The target is a putative lipoprotein from Bacteriovoracales.

Target sequence: MRALLLITTLLGLSSCFKTDADGNAYLFENNNRAVISFEFFNADSTLSWYFGIQNQVGTNATDVEGFNSSQYWCIENIYVDMKSGDVSGATFEVVLNDTPMGTPVGFPGGGANFGIAPGDQVKAKMDCSSCVNGYGTINFELGKCD

Starting minibinder sequence: STVYLNIPFDVEVEEAIAEIREILEEAGITTDIDLVENFFQQVKEGLYRIVVIPAVKMERNDEEGTILTTIEV

Folding the sequences together gives this model.
């Protein structure tokens, strides 16, 4: 029942083709968790990099298409999963509506507390002065805002 | 103005970069050609679908087997 890496995975732990006996769609009523993932390849130290969906990368926030939120979320944590290379000196930052939020975290991640409203667009920013051919994912963990 | 280069996957990276460099130089655009080459190779390998760096955009088309390179001159 795993859906896409997008928001639908957590809304539909079971995507119901048919309704239950009372006509309700089969949804996870209290499951308000999701993860936004951005892949990065061959990270280096010369520029700030912006990552969008569908393996898009650019040197300006407006160069890539971000994740478009359809509901209220809070980004509660940033987690970076490095597959190869060395990005231990990098920082990773939430970009909301083309604006970096100003609180980057170091590898492998850190806590966050950023509200997202319907219609907001989320991207990732990476800066590194000493990265070596980094490959991995930047993950923003979403939950209910406190 | 915009120059479009639709470069098949079987074109050698060195040859593609030579063409891109010539266009940039004729237009007087300063760019990091090593960065362009590195990302062109990554798009050719399928690591990125779209790369946007100063003056140059690259987009992989798997159906056509091409990299559409767009240069703003």
């Amino acid at each position: 029942m795993r859906a896409l890496l997008l928001i639908t995975t957590l809304l539909g732990l079971s995507s119901c083709f048919k309704t239950d006996a009372d006509g309700n769609a089969y949804l996870f009523e209290n499951n308000n968790r999701a993860v936004i993932s951005f892949e990065f390849f061959n990270a280096d130290s010369t520029l700030s990099w912006y990552f969008g969906i569908q393996n898009q990368v650019g040197t300006n926030a407006t160069d890539v298409e971000g994740f478009n939120s359809s509901q209220y979320w809070c980004i509660e944590n940033i987690y970076v999963d490095m597959k190869s290379g060395d990005v231990s000196g990098a920082t990773f930052e939430v970009v909301l509506n083309d604006t970096p939020m100003g609180t980057p975290v170091g590898f492998p991640g850190g806590g966050a507390n950023f509200g997202i409203a319907p219609g907001d667009q989320v991207k990732a920013k990476m800066d590194c002065s000493s990265c070596v051919n980094g490959y991995g994912t930047i993950n923003f963990e979403l939950g209910k805002c406190d | 103005s915009t120059v479009y280069l639709n470069i098949p996957f079987d074109v050698e990276v060195e040859e593609a970069i030579a063409e891109i460099r010539e266009i940039l130089e004729e237009a007087g655009i300063t760019t990091d050609i090593d960065l362009v080459e590195n990302f062109f190779q990554q798009v050719k390998e399928g690591l990125y679908r779209i790369v946007v760096i100063p003056a140059v955009k690259m987009e992989r088309n798997d159906e056509e087997g091409t990299i559409l390179t767009t240069i703003e001159v």

All structures and binding outcomes described here were computed, and none was measured in an experiment.

## Step 1: L47A+Y48E

The double swap L47A+Y48E was predicted to weaken binding greatly. In the starting binder's loop, Leu47 and Tyr48 both rested against target Phe41, and the tyrosine also hydrogen-bonded to that residue's backbone and touched target Val57. The variant could not be placed reliably on the target. Losing nonpolar cover over this patch may explain the result, though neither swap can be blamed alone. Both were dropped.

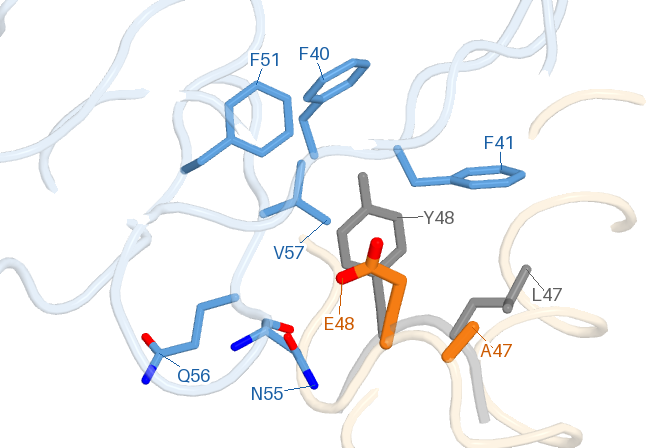
L47A+Y48E near target Phe41, Phe51, Asn55 and Val57, with old side chains in gray, new ones in orange and target residues in blue. The close-ups each come from a single predicted structure, whose polar contacts are dashed; the description keeps to bonds found in a majority of the models.

## Step 2: N38R+R49N

With N38R+R49N, predicted binding was much weaker than for the starting design. Binder Asn38, in helix 2, had hydrogen-bonded to target Asn42. Binder Arg49, in the loop, had hydrogen-bonded to target Gln54 and paired backbones with target Asn55. Asparagine may be too short to reach Gln54, but no dependable complex emerged to show this. The pair was discarded.

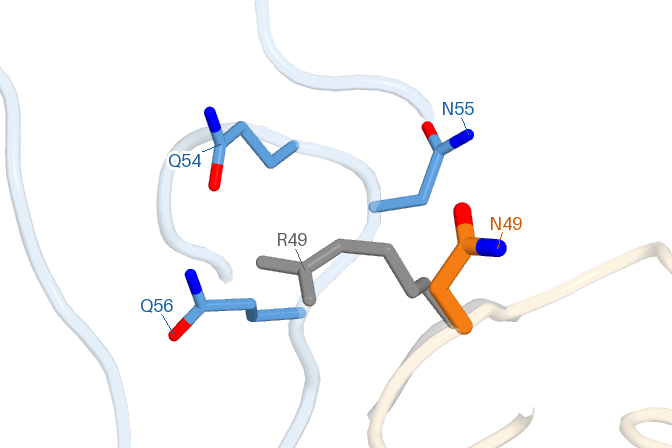
R49N beside target Gln54, Asn55 and Gln56, with the variant overlaid on the earlier design's pose.

## Step 3: L47K

On its own, L47K was expected to reduce affinity sharply. The binder's loop leucine had lain against target Phe41, whereas the lysine variant had no well-defined binding position. The starting interface may have been too fragile to tolerate a charged, flexible replacement at this nonpolar contact. The swap was not kept.

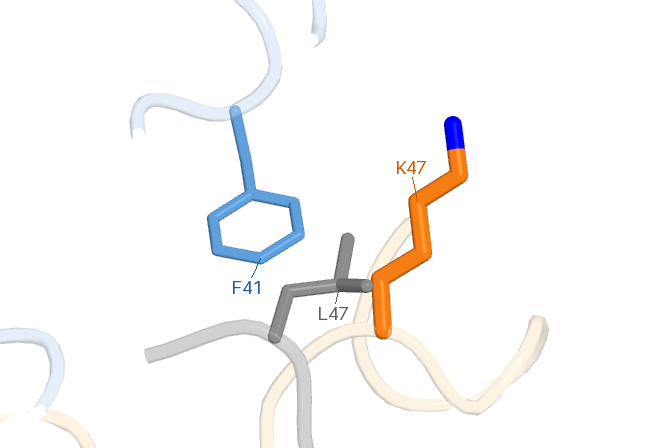
L47K next to target Phe41, with the variant superimposed on the earlier design's pose.

## Step 4: N38Q+R49N

The pair N38Q+R49N was expected to hurt binding. Glutamine preserved the amide with which binder Asn38 had bonded to target Asn42, but on a longer arm, while the binder's loop again lost the arginine that reached target Gln54. The new contacts were too uncertain to read. Two setbacks containing R49N suggested that Arg49 was useful, although neither isolated it. The starting design stayed.

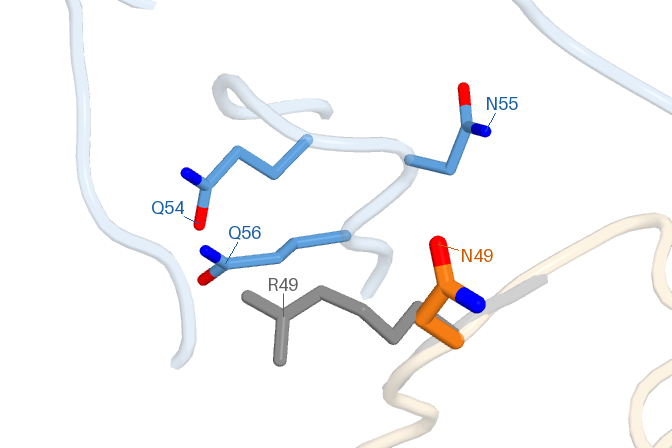
R49N laid onto the earlier design's pose, alongside target Gln54, Asn55 and Gln56.

## Step 5: L47T+V52H

Predicted binding was weaker with L47T+V52H. Binder Leu47 had touched target Phe41, and binder Val52, in strand 2, had made backbone hydrogen bonds with target Val57 and Thr59 while leaning on target Asp63. Threonine offers less nonpolar surface than leucine, and histidine favors strands less than valine does. Either could have mattered, but the variant's placement was unresolved, and it was set aside.

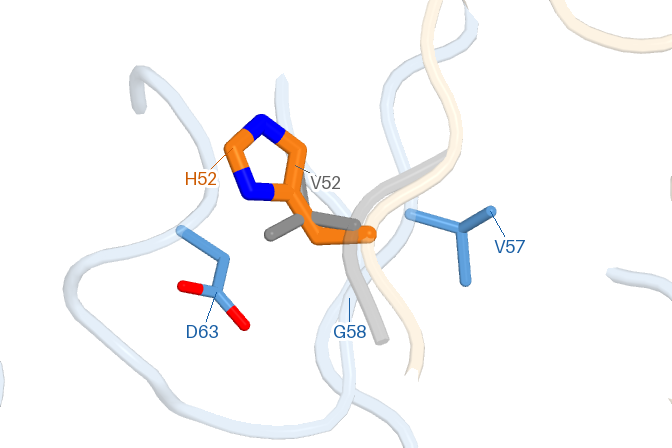
V52H with target Val57, Gly58 and Asp63.

## Step 6: T2I

T2I was predicted to weaken binding substantially. Thr2, in the binder's first strand, had no persistent contact with the target, yet the isoleucine variant gave no reliable bound arrangement. The contacts do not explain this result. The starting sequence remained the best design so far.

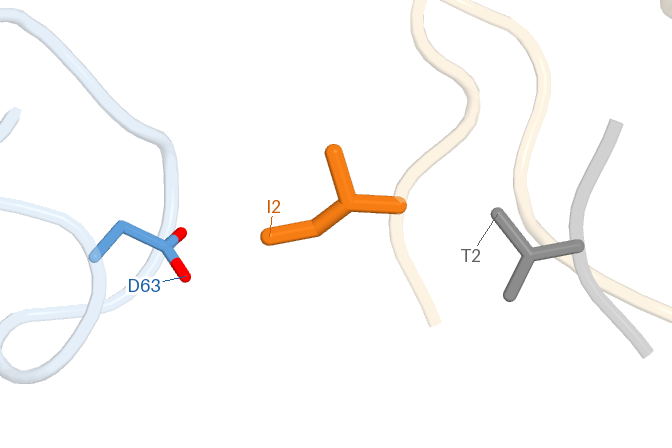
T2I and target Asp63, with the variant placed in the earlier design's pose.

## Step 7: N38R+I50K

Together, N38R+I50K were expected to enhance affinity greatly. In strand 2, binder Lys50 kept the isoleucine's packing against target Gln56 and its backbone bond with target Val57, then added hydrogen bonds to Gln56 and the backbone of target Asp63. Binder Arg49 also settled against Gln56. In helix 2, binder Arg38 only grazed target Asn42 and Asp44, giving up the earlier hydrogen bond to Asn42.

Lysine plausibly suited the site because its carbon chain can pack while its amine donates hydrogen bonds, but its share of the gain was not isolated. Both swaps were carried forward.

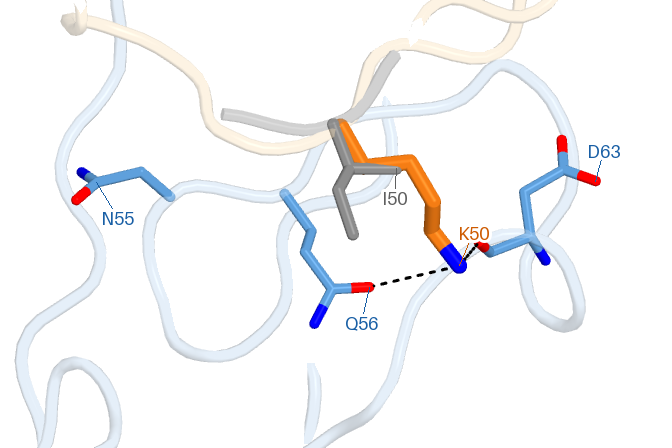
I50K among target Asn55, Gln56 and Asp63.

## Step 8: V52I

Against the new best design so far, V52I made predicted binding much weaker. Binder Ile52 retained the strand's backbone bonds with target Val57 and Thr59 and its contact with target Asp63. Elsewhere, binder Pro54 came against Thr59, while binder Lys50 lost its bond to the Asp63 backbone. The extra bulk may have shifted the local fit enough to displace the lysine. Valine was retained.

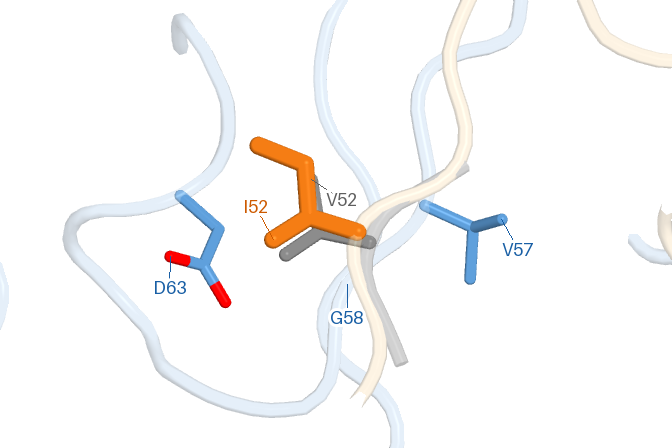
V52I beside target Val57, Gly58 and Asp63.

## Step 9: F39Y+L47K

F39Y+L47K was predicted to strengthen binding. In helix 2, binder Tyr39 lay against target Trp49 as the phenylalanine had, and added a hydrogen bond to the backbone of target Asn42. Binder Lys47 maintained the loop's contact with target Phe41.

The tyrosine hydroxyl is a plausible source of the gain, since it adds a polar link without sacrificing the ring, but F39Y was never tried alone. L47K had fared badly in step 3, so its effect may depend on the surrounding sequence. Both swaps joined the best design so far.

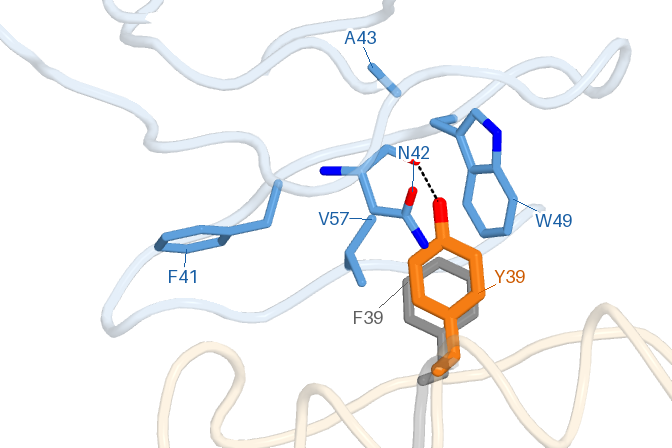
F39Y with target Phe41, Asn42 and Trp49 among the residues drawn.

## Step 10: R38K+V52R

A large drop in affinity was expected from R38K+V52R. In the best design so far, binder Arg38 touched target Asn42 and Asp44 and formed a salt bridge with the latter. Lys38 kept the bridge and the Asn42 contact, and bonded to the Asn42 backbone, but no longer packed against Asp44. Binder Arg52 reproduced valine's contacts without gaining a salt bridge to target Asp63. These modest changes do not account for so large a loss. Neither swap was kept.

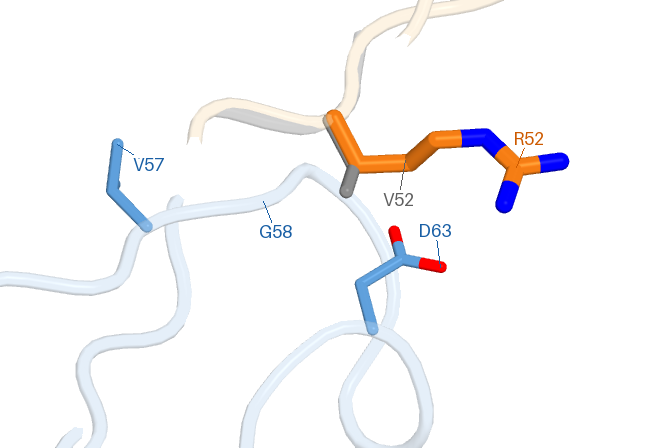
V52R near target Val57, Gly58 and Asp63.

## Step 11: R38P+I53V

R38P+I53V was expected to hurt binding severely. The binder lost the arginine that paired with target Asp44, and strand 2 received a shorter side chain where Ile53 had met target Trp49. No trustworthy bound structure resulted. Proline lacks a backbone hydrogen-bond donor and may have disturbed helix 2, though poorer packing by valine could also have contributed. The variant was rejected.

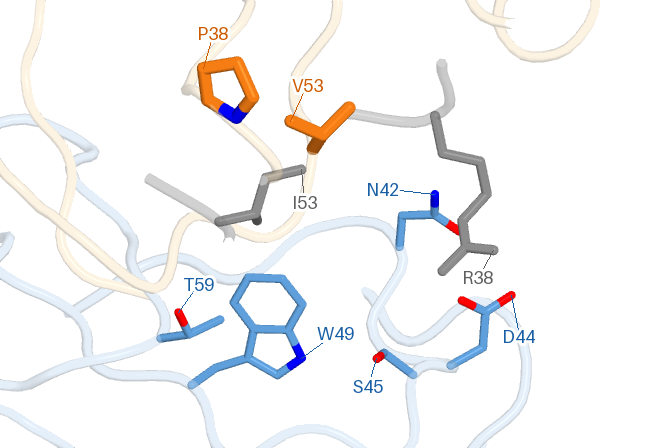
R38P+I53V overlaid on the earlier design's pose, near target Asn42, Asp44, Trp49 and Thr59.

## Step 12: R38N+K50T

Predicted binding was far weaker after R38N+K50T. Binder Asn38 recovered its hydrogen bond to target Asn42 but gave up the salt bridge to target Asp44. Binder Thr50 held only the backbone bond with target Val57, losing lysine's links to target Gln56 and Asp63. Binder Arg49 also lost its hydrogen bond to target Gln54 and its packing against Gln56. Threonine was probably too short to support this network, though the two swaps were not separated. Both were dropped.

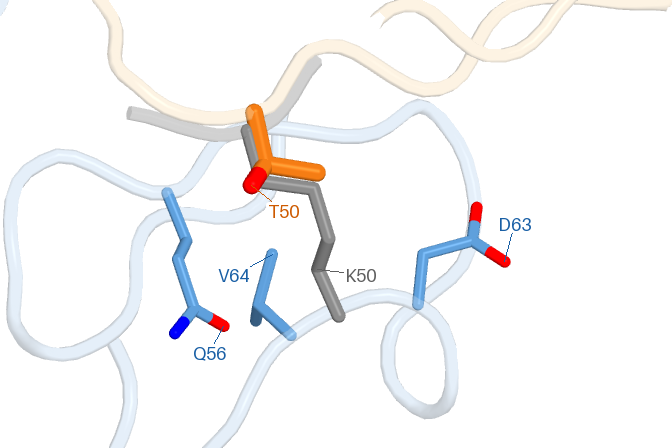
K50T alongside target Gln56, Asp63 and Val64.

## Step 13: Q42S+V52Y

The combination Q42S+V52Y was predicted to weaken binding. In helix 2, binder Ser42 hydrogen-bonded to target Asn42, where glutamine had simply packed. Binder Tyr52 preserved valine's contacts, but binder Lys50 lost its hydrogen bonds to target Gln56 and the backbone of target Asp63. As in step 8, a larger residue at binder position 52 may have interfered with the lysine, although the serine could share the blame. The best design so far was unchanged.

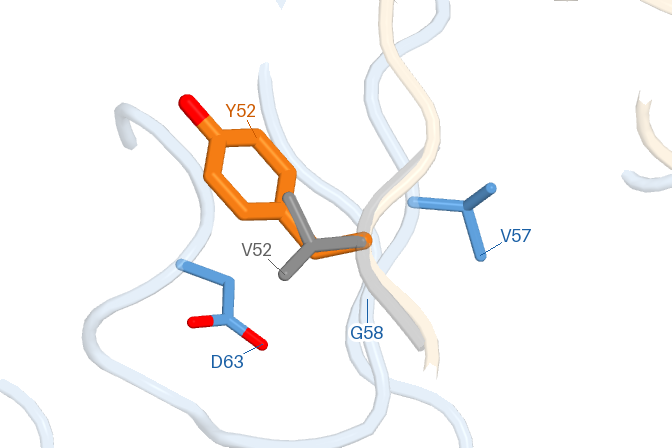
V52Y next to target Val57, Gly58 and Asp63.

## Step 14: I53L

I53L left predicted binding about the same. In the binder's second strand, leucine rested on target Trp49 just as isoleucine had. The two have the same size and differ in branching, which suggests that the broad indole ring can accommodate either shape. Ile53 stayed.

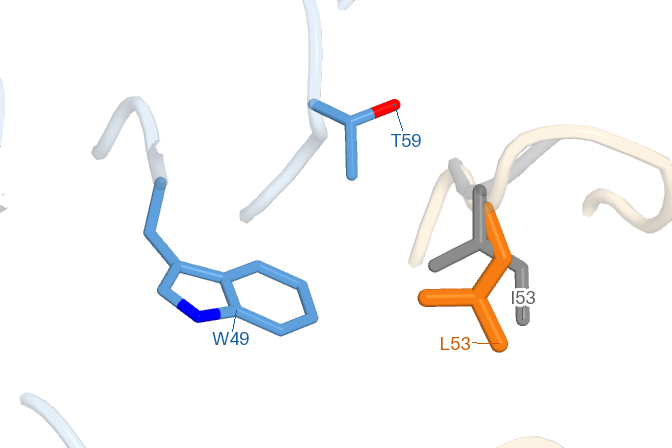
I53L with target Trp49 and Thr59.

## Step 15: P54I

P54I was expected to reduce affinity markedly. Binder Pro54, in the loop after strand 2, had sat against target Thr59, and the isoleucine variant could not be positioned with confidence. Proline restricts the backbone, so it may have held the end of the strand in a useful shape. It was retained.

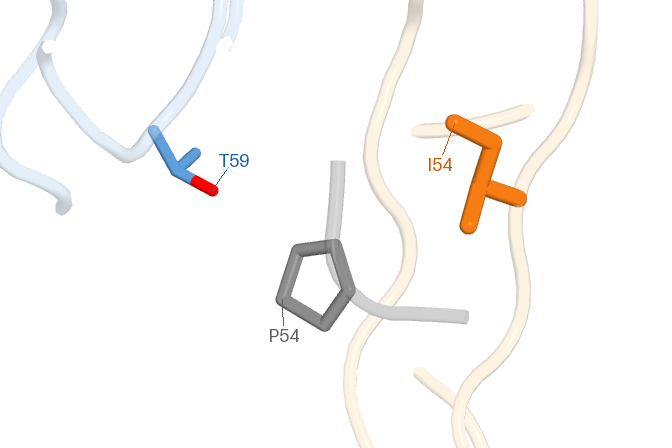
P54I near target Thr59, with the variant superimposed on the earlier design's pose.

## Step 16: Q42L

The single swap Q42L was expected to help binding. In helix 2, binder Gln42 had touched target Asn42, and leucine kept that contact while also reaching target Phe41. Binder Arg49 stopped packing against target Gln56. Added nonpolar cover over the phenylalanine ring probably outweighed that loss, and the swap was kept.

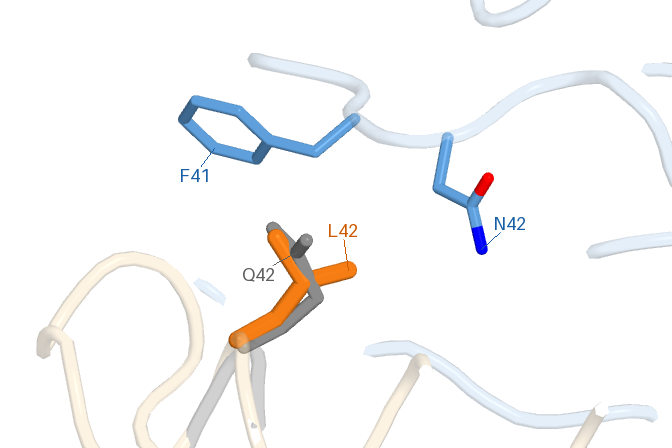
Q42L beside target Phe41 and Asn42.

## The resulting design

The overall best design carried N38R+F39Y+Q42L+L47K+I50K. Its predicted binding was much stronger than that of the starting design, and its interface was modelled with confidence.

Final sequence: STVYLNIPFDVEVEEAIAEIREILEEAGITTDIDLVERYFQLVKEGKYRKVVIPAVKMERNDEEGTILTTIEV

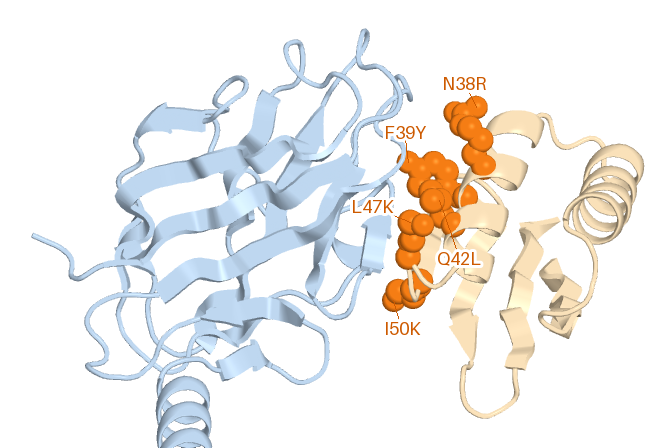
The whole final complex, with the target in pale blue, the binder in pale orange and side chains that differ from the start as orange spheres.

## What this target wants from a binder

The predictions favor a binder segment that pairs backbones with the target, here through binder Arg49, Lys50 and Val52 against target Asn55, Val57 and Thr59. Binder position 50 appears to suit a long hydrogen-bond donor that reaches target Gln56 and Asp63. Position 52 favored compact valine, as every variant with something larger fared worse, though only isoleucine was tried alone.

They also favor covering the target's aromatic residues. Target Trp49 was met by binder Leu35, Tyr39 and Ile53, with leucine serving about equally at 53. Target Phe41 was met by binder Leu42, Lys47 and Tyr48, with nonpolar leucine preferred over glutamine at 42. Both tyrosines combined packing with a hydrogen bond to the target's backbone. Binder Arg38 could pair with target Asp44, but it was not among the final design's steady contacts, so its value is less certain.

The predictions argue against enlarging binder Val52 or putting isoleucine in place of binder Pro54 or Thr2. On the weaker evidence of paired swaps, they also disfavor proline in helix 2, glutamate in place of binder Tyr48, and short side chains at binder positions 49 and 50.